# Side-chain replacements in an antibody Fv against an Alistipes virulence protein

The target was a virulence protein from Alistipes.

Target sequence: MPTAMESVFTGSITIDGEQVTVRRTAGGEVWLTQLEIARLFGIFEAAVRANIRAIYRSEALRRGRTLRIVHGVELYSLEMIAALAFRLRSLESEAFRRWLLRPAGPEIRLVAIAGEEPVC

Starting antibody Fv: VH: QVQLVQSGAEVKKPGASVKVSCKGSGYTFTDALMHWVRQAPGQRLEWIGEIYPKDDLAKYNQKFKGRVTLTVDISASTAYMELSSLRSEDTAVYYCAREHLAPKLYIDIWGQGTLVTVSS VL: DVVMTQSPLSLPVTPGEPASISCRSSQSLLELFGTNDLNWYLQKPGQSPQLLIYGASNRASGVPDRFSGSGSGTDFTLKISRVEAEDVGVYYCMQYRQLPPTFGQGTKVEIK

Predicted complex (target, then binder):
């Protein structure tokens, strides 16, 4: 059965050393849970949670734009993930910041929608 | 059916405070933001603030800084707006309105409004 | 604050005829992912506002298909293909791109 990461929220981020890859389907968006962001940046979930709250308290990001709730699970947008990368201290967050600031600009890869596979 | 039911009309003197309640039903109260908006006679609608029930973090229109407090009681599915140091220009109909956070973002359901009259 | 300007402010209409309402914002409402943070509301006499259009062009649930929204960036239009008697009231655009969300002056639609 599908999880809270249903087809609408099918985007992914991987960080391998200094290599950052961000993928989504044409109709999909990148949205991650606090736990997924913690794993992505190699940081404790409590630190991710505290920094999300600090970002909203400062009004740097609007909650209605960067937060979704699916089946009771909070999901955070790529914009929030990017903001967190500038507040967190890890090799992974540094790699993400470099990816954002690369001279050619960040590249988000479009991947095939799973439902486009041959069926017959 | 989703409903927002507000407390009844109030008559206040200048300098007093008013606290308006808004009870939500027919949806998961913590899956949405609650907004407050007012409309003075013959005037355009004016946003007062918003609150996210899960973290009890409110944001305010700077026009009302220091005079408005938004709170929630999750167990009662009720949001509150308290406006202090009332002035005659605060005479208005006060609305609560919800912004559903999944999967689409929009303010869709409004309470019936609460008339607050400030007169000497 | 983002200033929202509606025109016309008063719109007398004949039932069965089309109506068009313009809304202009002082700043672009186009967000990072290509949608516009603009809603249209109708406030019928003595009632609370009701959502008609969200995201500039999407009809809310239960809204008749005679209502349509269009536009992008700073210029937006609400159209009613054939006005009915029940459509009278004040129409507001609202931006939610930037805090505080702000509303237009309103357009009073009434039957001639």

All structures were computer models, and the effects on binding were predicted by scoring them rather than measured.

1. The replacement H:L101W, in CDR-H3, gave a design far inferior by the score to the starting antibody, which remained the template. (H: and L: mark the antibody's heavy and light chains, target residues have no prefix, and each chain is numbered sequentially.) The leucine had rested against L67 and I69 while its backbone hydrogen-bonded to the backbone of I69. With tryptophan, the antibody could not be placed reliably on the target. The large indole probably did not fit where the two backbones came so close.

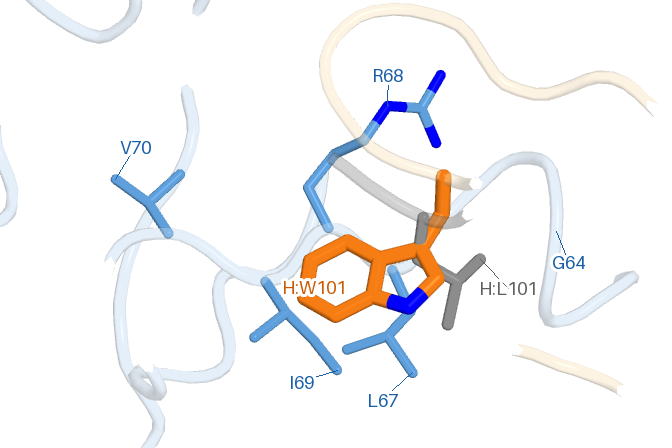
H:L101W laid onto the template's pose, with the old side chain in gray, the new one in orange, and target residues G64, L67, R68, I69 and V70 in blue. Only one of the repeated predictions is pictured each time, with dashes for its possible hydrogen bonds; some don't hold up in repeat predictions, and the text doesn't count them.

2. L:Y96D, in CDR-L3, made the design far superior by the score, and it became the template. The tyrosine had packed against R62 and formed a backbone hydrogen bond to it, whereas the aspartate only grazed R62 and R65. Elsewhere, H:E99 gained contact with G64 and H:L101 with R68, while L:E31 stopped packing against R65 and came near the similarly charged E79. These direct contacts did not readily explain so large a gain. A plausible inference is that a negative charge suited the neighborhood of two arginines, even without a salt bridge.

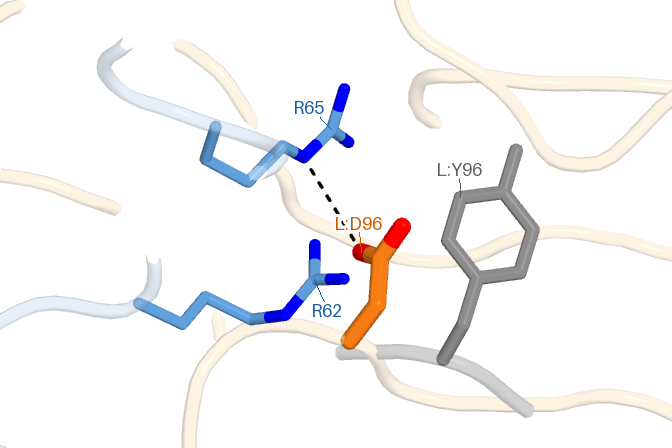
L:Y96D with target residues R62 and R65.

3. At the same position, L:D96P was predicted to be harmful, and the aspartate stayed. Proline made a backbone hydrogen bond to R62, as tyrosine had, but H:E99 lost its salt bridge to R62 and its contact with G64. A new salt bridge between H:K54 and E74 did not make up the difference. Both a large and a small neutral residue had now ranked below aspartate, suggesting that charge mattered here, although proline may also have constrained the loop.

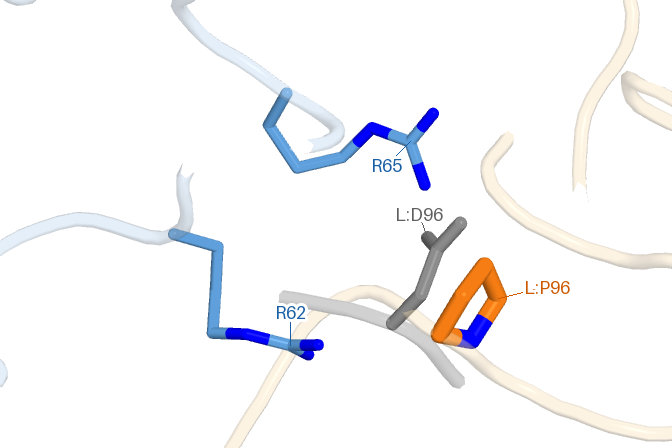
L:D96P beside R62 and R65 of the target.

4. H:K59S, in CDR-H2, was predicted to be harmless but offered no advantage, so the template kept its lysine. That lysine had formed a salt bridge with E59 and a hydrogen bond to the backbone of R57. Serine gave up both but still touched E59, and backbone hydrogen bonds appeared from H:Y60 to E59 and from L:D96 to R62. Either these compensated or the salt bridge had been worth little, as is common when water competes for the charges.

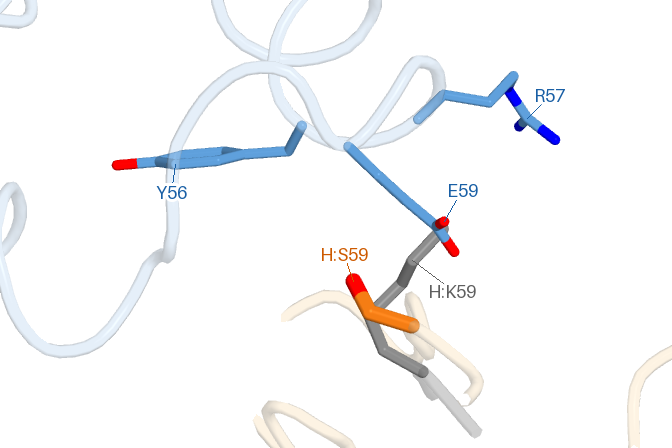
H:K59S with target residues Y56, R57 and E59.

5. The design carrying H:L101S was inferior by the score and was set aside. In the template, leucine lay against L67, R68 and I69, along a strand of the target. Serine stayed against R68 and formed hydrogen bonds with R68 and the backbone of I69, but it no longer packed against either hydrophobic side chain. Polar contacts apparently could not substitute for covering that nonpolar surface.

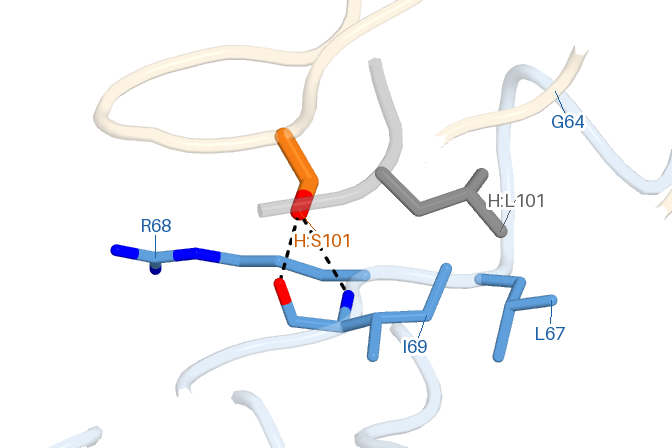
H:L101S with G64, L67, R68 and I69 of the target.

6. H:Y52N, in CDR-H2, was predicted to be very harmful, and the template was unchanged. The tyrosine had done two jobs, packing against R63, L67, I69 and E74 while also hydrogen-bonding to E74. The asparagine design yielded no trustworthy pose, so its contacts could not be read. Asparagine can form hydrogen bonds, but it probably lacked the reach and broad ring face needed to span this patch.

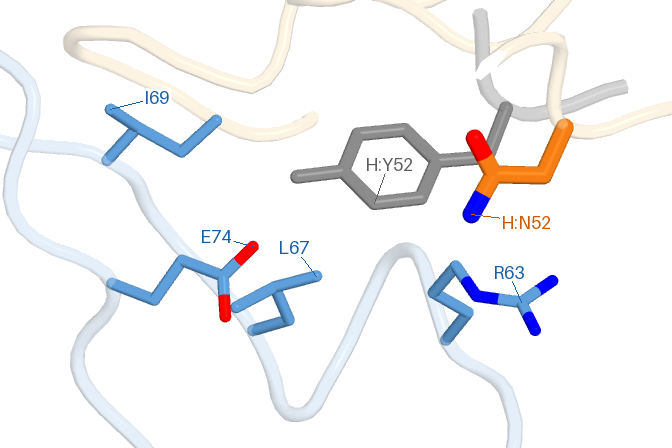
H:Y52N with target residues R63, L67, I69 and E74.

7. With H:L57D, also in CDR-H2, the design was superior by the score and became the template, now carrying both L:Y96D and H:L57D. Leucine had leaned on Y56, whereas aspartate lay against R63 and formed a salt bridge with it. That pairing seemed to outweigh several costs: H:D55 came near E74 and H:K59 near R63, both like-charge pairs, and H:K59 lost its bonds to R57 and E59. Design 4 had already suggested that those lysine bonds were dispensable.

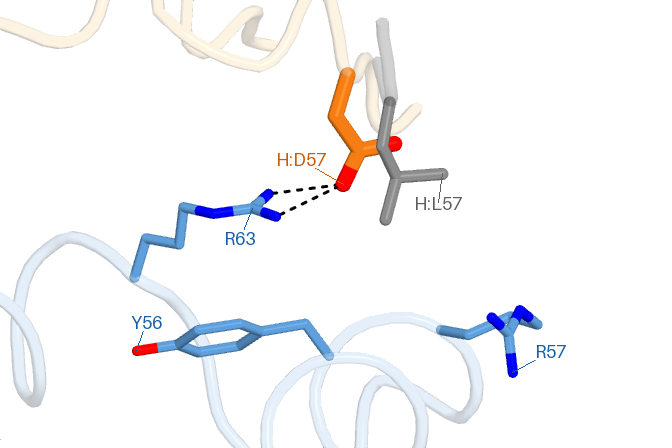
H:L57D with Y56, R57 and R63 of the target.

8. H:L101I was inferior to the new template by the score and was not kept. Isoleucine still covered L67 and I69, but the contact with R68 and the backbone-to-backbone hydrogen bond with I69 disappeared. The two residues are isomers of similar hydrophobicity, so shape was the likely cause. Isoleucine branches nearer the backbone, which may have kept the loop from pairing closely with the target strand.

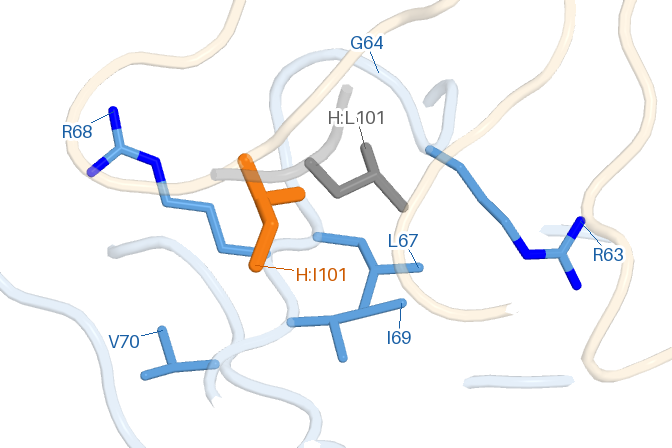
H:L101I among target residues R63, G64, L67, R68, I69 and V70.

9. The replacement H:Y52M was predicted to be harmful, and tyrosine stayed. Methionine maintained the contact with R63 but lost the packing against L67 and I69 and the hydrogen bond to E74. H:K54 gained a salt bridge to E74 without rescuing the design. A flexible nonpolar chain apparently supplied only part of what a flat ring tipped with a hydroxyl had provided.

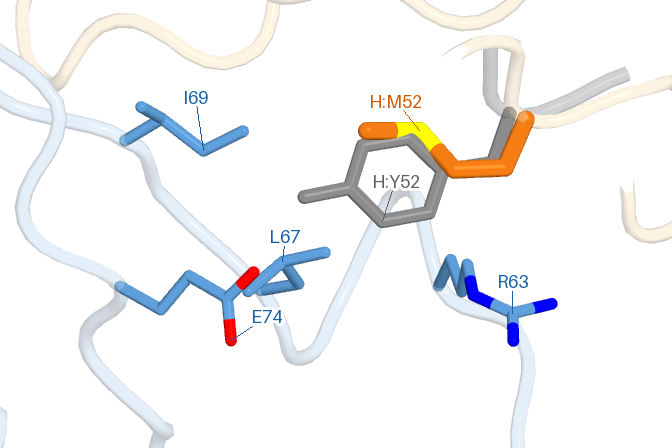
H:Y52M beside target residues R63, L67, I69 and E74.

10. H:L105Y in CDR-H3 and L:F33L in CDR-L1, made together, were inferior by the score, and neither was carried forward. H:L105 had only brushed R68, while tyrosine packed against L67 and R68 and hydrogen-bonded to R68. L:F33 had nestled among L78, E79, A82, W99, L100 and P106, while leucine touched E29 instead. The whole pose shifted, adding salt bridges from H:D55 to R53 and from L:E31 to R65 and breaking the one from H:E99 to R62. Leaving the largely hydrophobic patch was a plausible cost, but the effects of the two replacements could not be separated.

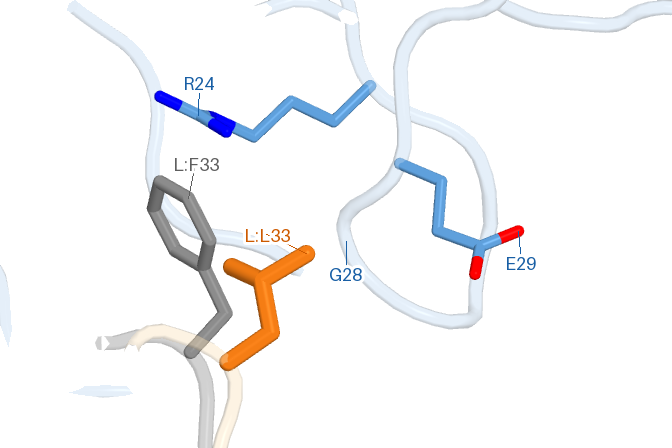
L:F33L with target residues R24, G28 and E29, the old binder laid onto the new pose.

11. H:H35Q, in CDR-H1, came out about level by the score, and the template stood. Histidine and glutamine each made only glancing contact with R62. H:E99 again lost its salt bridge to R62 and its contact with G64, this time without an evident penalty. Those losses alone were therefore a doubtful explanation for designs 3 and 10.

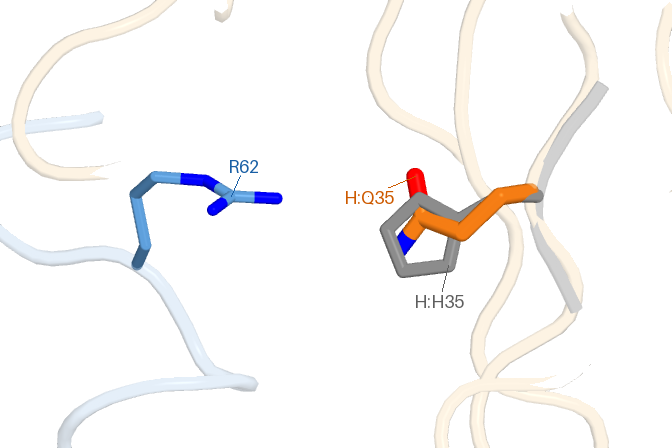
H:H35Q next to R62 of the target.

12. H:D31A, also in CDR-H1, was predicted to be harmless, with no gain, and was not adopted. Alanine rested on I69 just as aspartate had. An isoleucine side chain offers a carboxylate no partner, so this contact probably needed only the part of the residue nearest the backbone.

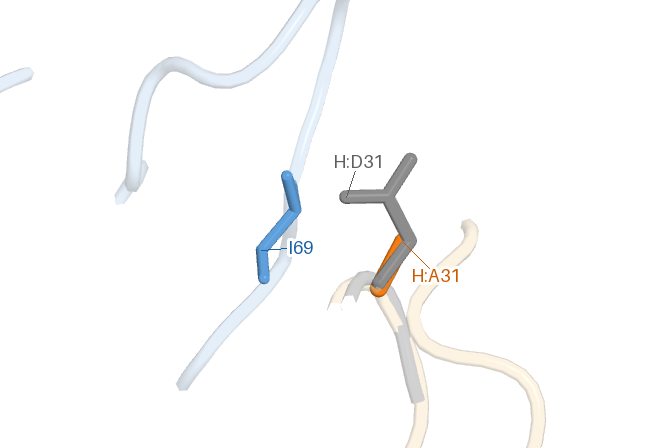
H:D31A with target residue I69.

13. By the score, H:Y52E was far inferior to the template, and it was dropped. Glutamate touched R63 without forming a salt bridge, and the contacts with L67, I69 and E74 were gone. H:K54 also lost its hydrogen bond to the backbone of G72. A carboxylate was probably ill suited to a site bordered by hydrophobic residues and the acidic E74. This fitted the milder penalty for nonpolar methionine and the severe one for polar asparagine.

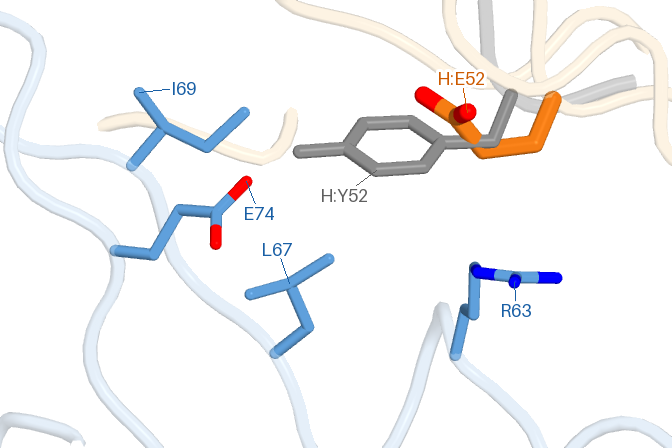
H:Y52E with R63, L67, I69 and E74 of the target.

14. H:P103T, in CDR-H3, was neutral by the score, so the template retained proline. Both residues barely reached R68, and no other contacts changed. In this template the position seemed peripheral, with no particular need for proline's rigidity or threonine's hydroxyl.

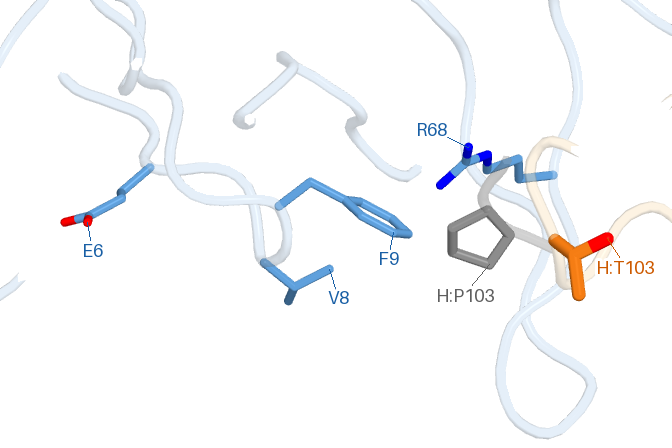
H:P103T with target residues E6, V8, F9 and R68.

15. H:L105G in CDR-H3 and L:P101L in CDR-L3, made together, were predicted to be helpful, and both entered the template. H:L105 had only skimmed R68, and glycine likewise skimmed R65 and R68. L:P101 had made no consistent target contact, whereas leucine packed against R62. Elsewhere, H:P103 gained contact with V70 and L:F33 lost contact with W99. The new leucine may have filled space beside R62, and glycine may have let CDR-H3 settle differently, but neither replacement was tested alone.

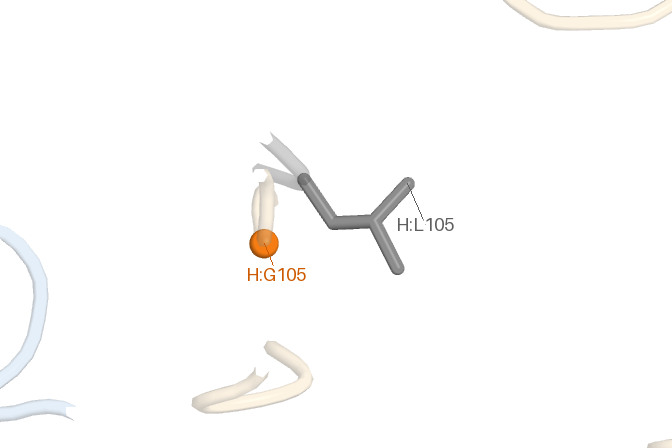
H:L105G, with no target residue near enough to be drawn.

Design 15 was the best overall and was far superior to the starting antibody by the score. It carried H:L57D, H:L105G, L:Y96D and L:P101L, and its interface was predicted with confidence.

Final antibody Fv: VH: QVQLVQSGAEVKKPGASVKVSCKGSGYTFTDALMHWVRQAPGQRLEWIGEIYPKDDDAKYNQKFKGRVTLTVDISASTAYMELSSLRSEDTAVYYCAREHLAPKGYIDIWGQGTLVTVSS VL: DVVMTQSPLSLPVTPGEPASISCRSSQSLLELFGTNDLNWYLQKPGQSPQLLIYGASNRASGVPDRFSGSGSGTDFTLKISRVEAEDVGVYYCMQDRQLPLTFGQGTKVEIK

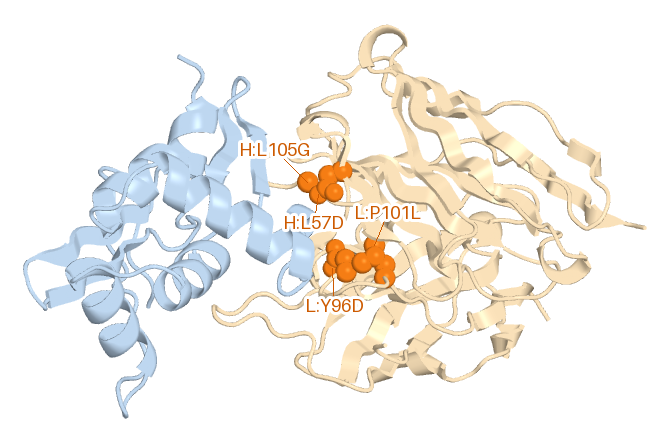
The whole final complex, with the target in pale blue, the binder in pale orange and the side chains that differ from the start as orange spheres.

The predictions favored a closely fitted cover for the target's L67 and I69. Tyrosine at H:52 supplied a ring for packing and a hydrogen bond to E74, while leucine at H:101 combined nonpolar contact with backbone pairing to I69. Every alternative tried at these positions was inferior. L:F33 covered a second patch around L78, A82 and L100, although the case for keeping it aromatic rested on a paired replacement.

Around R62, R63 and R65, the predictions favored acidic side chains, specifically aspartate at L:96 and H:57. In the final model, H:E50 and H:E99 formed salt bridges with R62, and H:D55 and H:D57 with R63. Glycine at H:105 and leucine at L:101 were favored as a pair, while H:31, H:35, H:59 and H:103 each tolerated the one replacement tried. The choices to avoid, by these predictions, were tyrosine or proline at L:96, a bulky, small polar or beta-branched residue at H:101, and giving up the tyrosine at H:52, especially for a small polar or acidic side chain.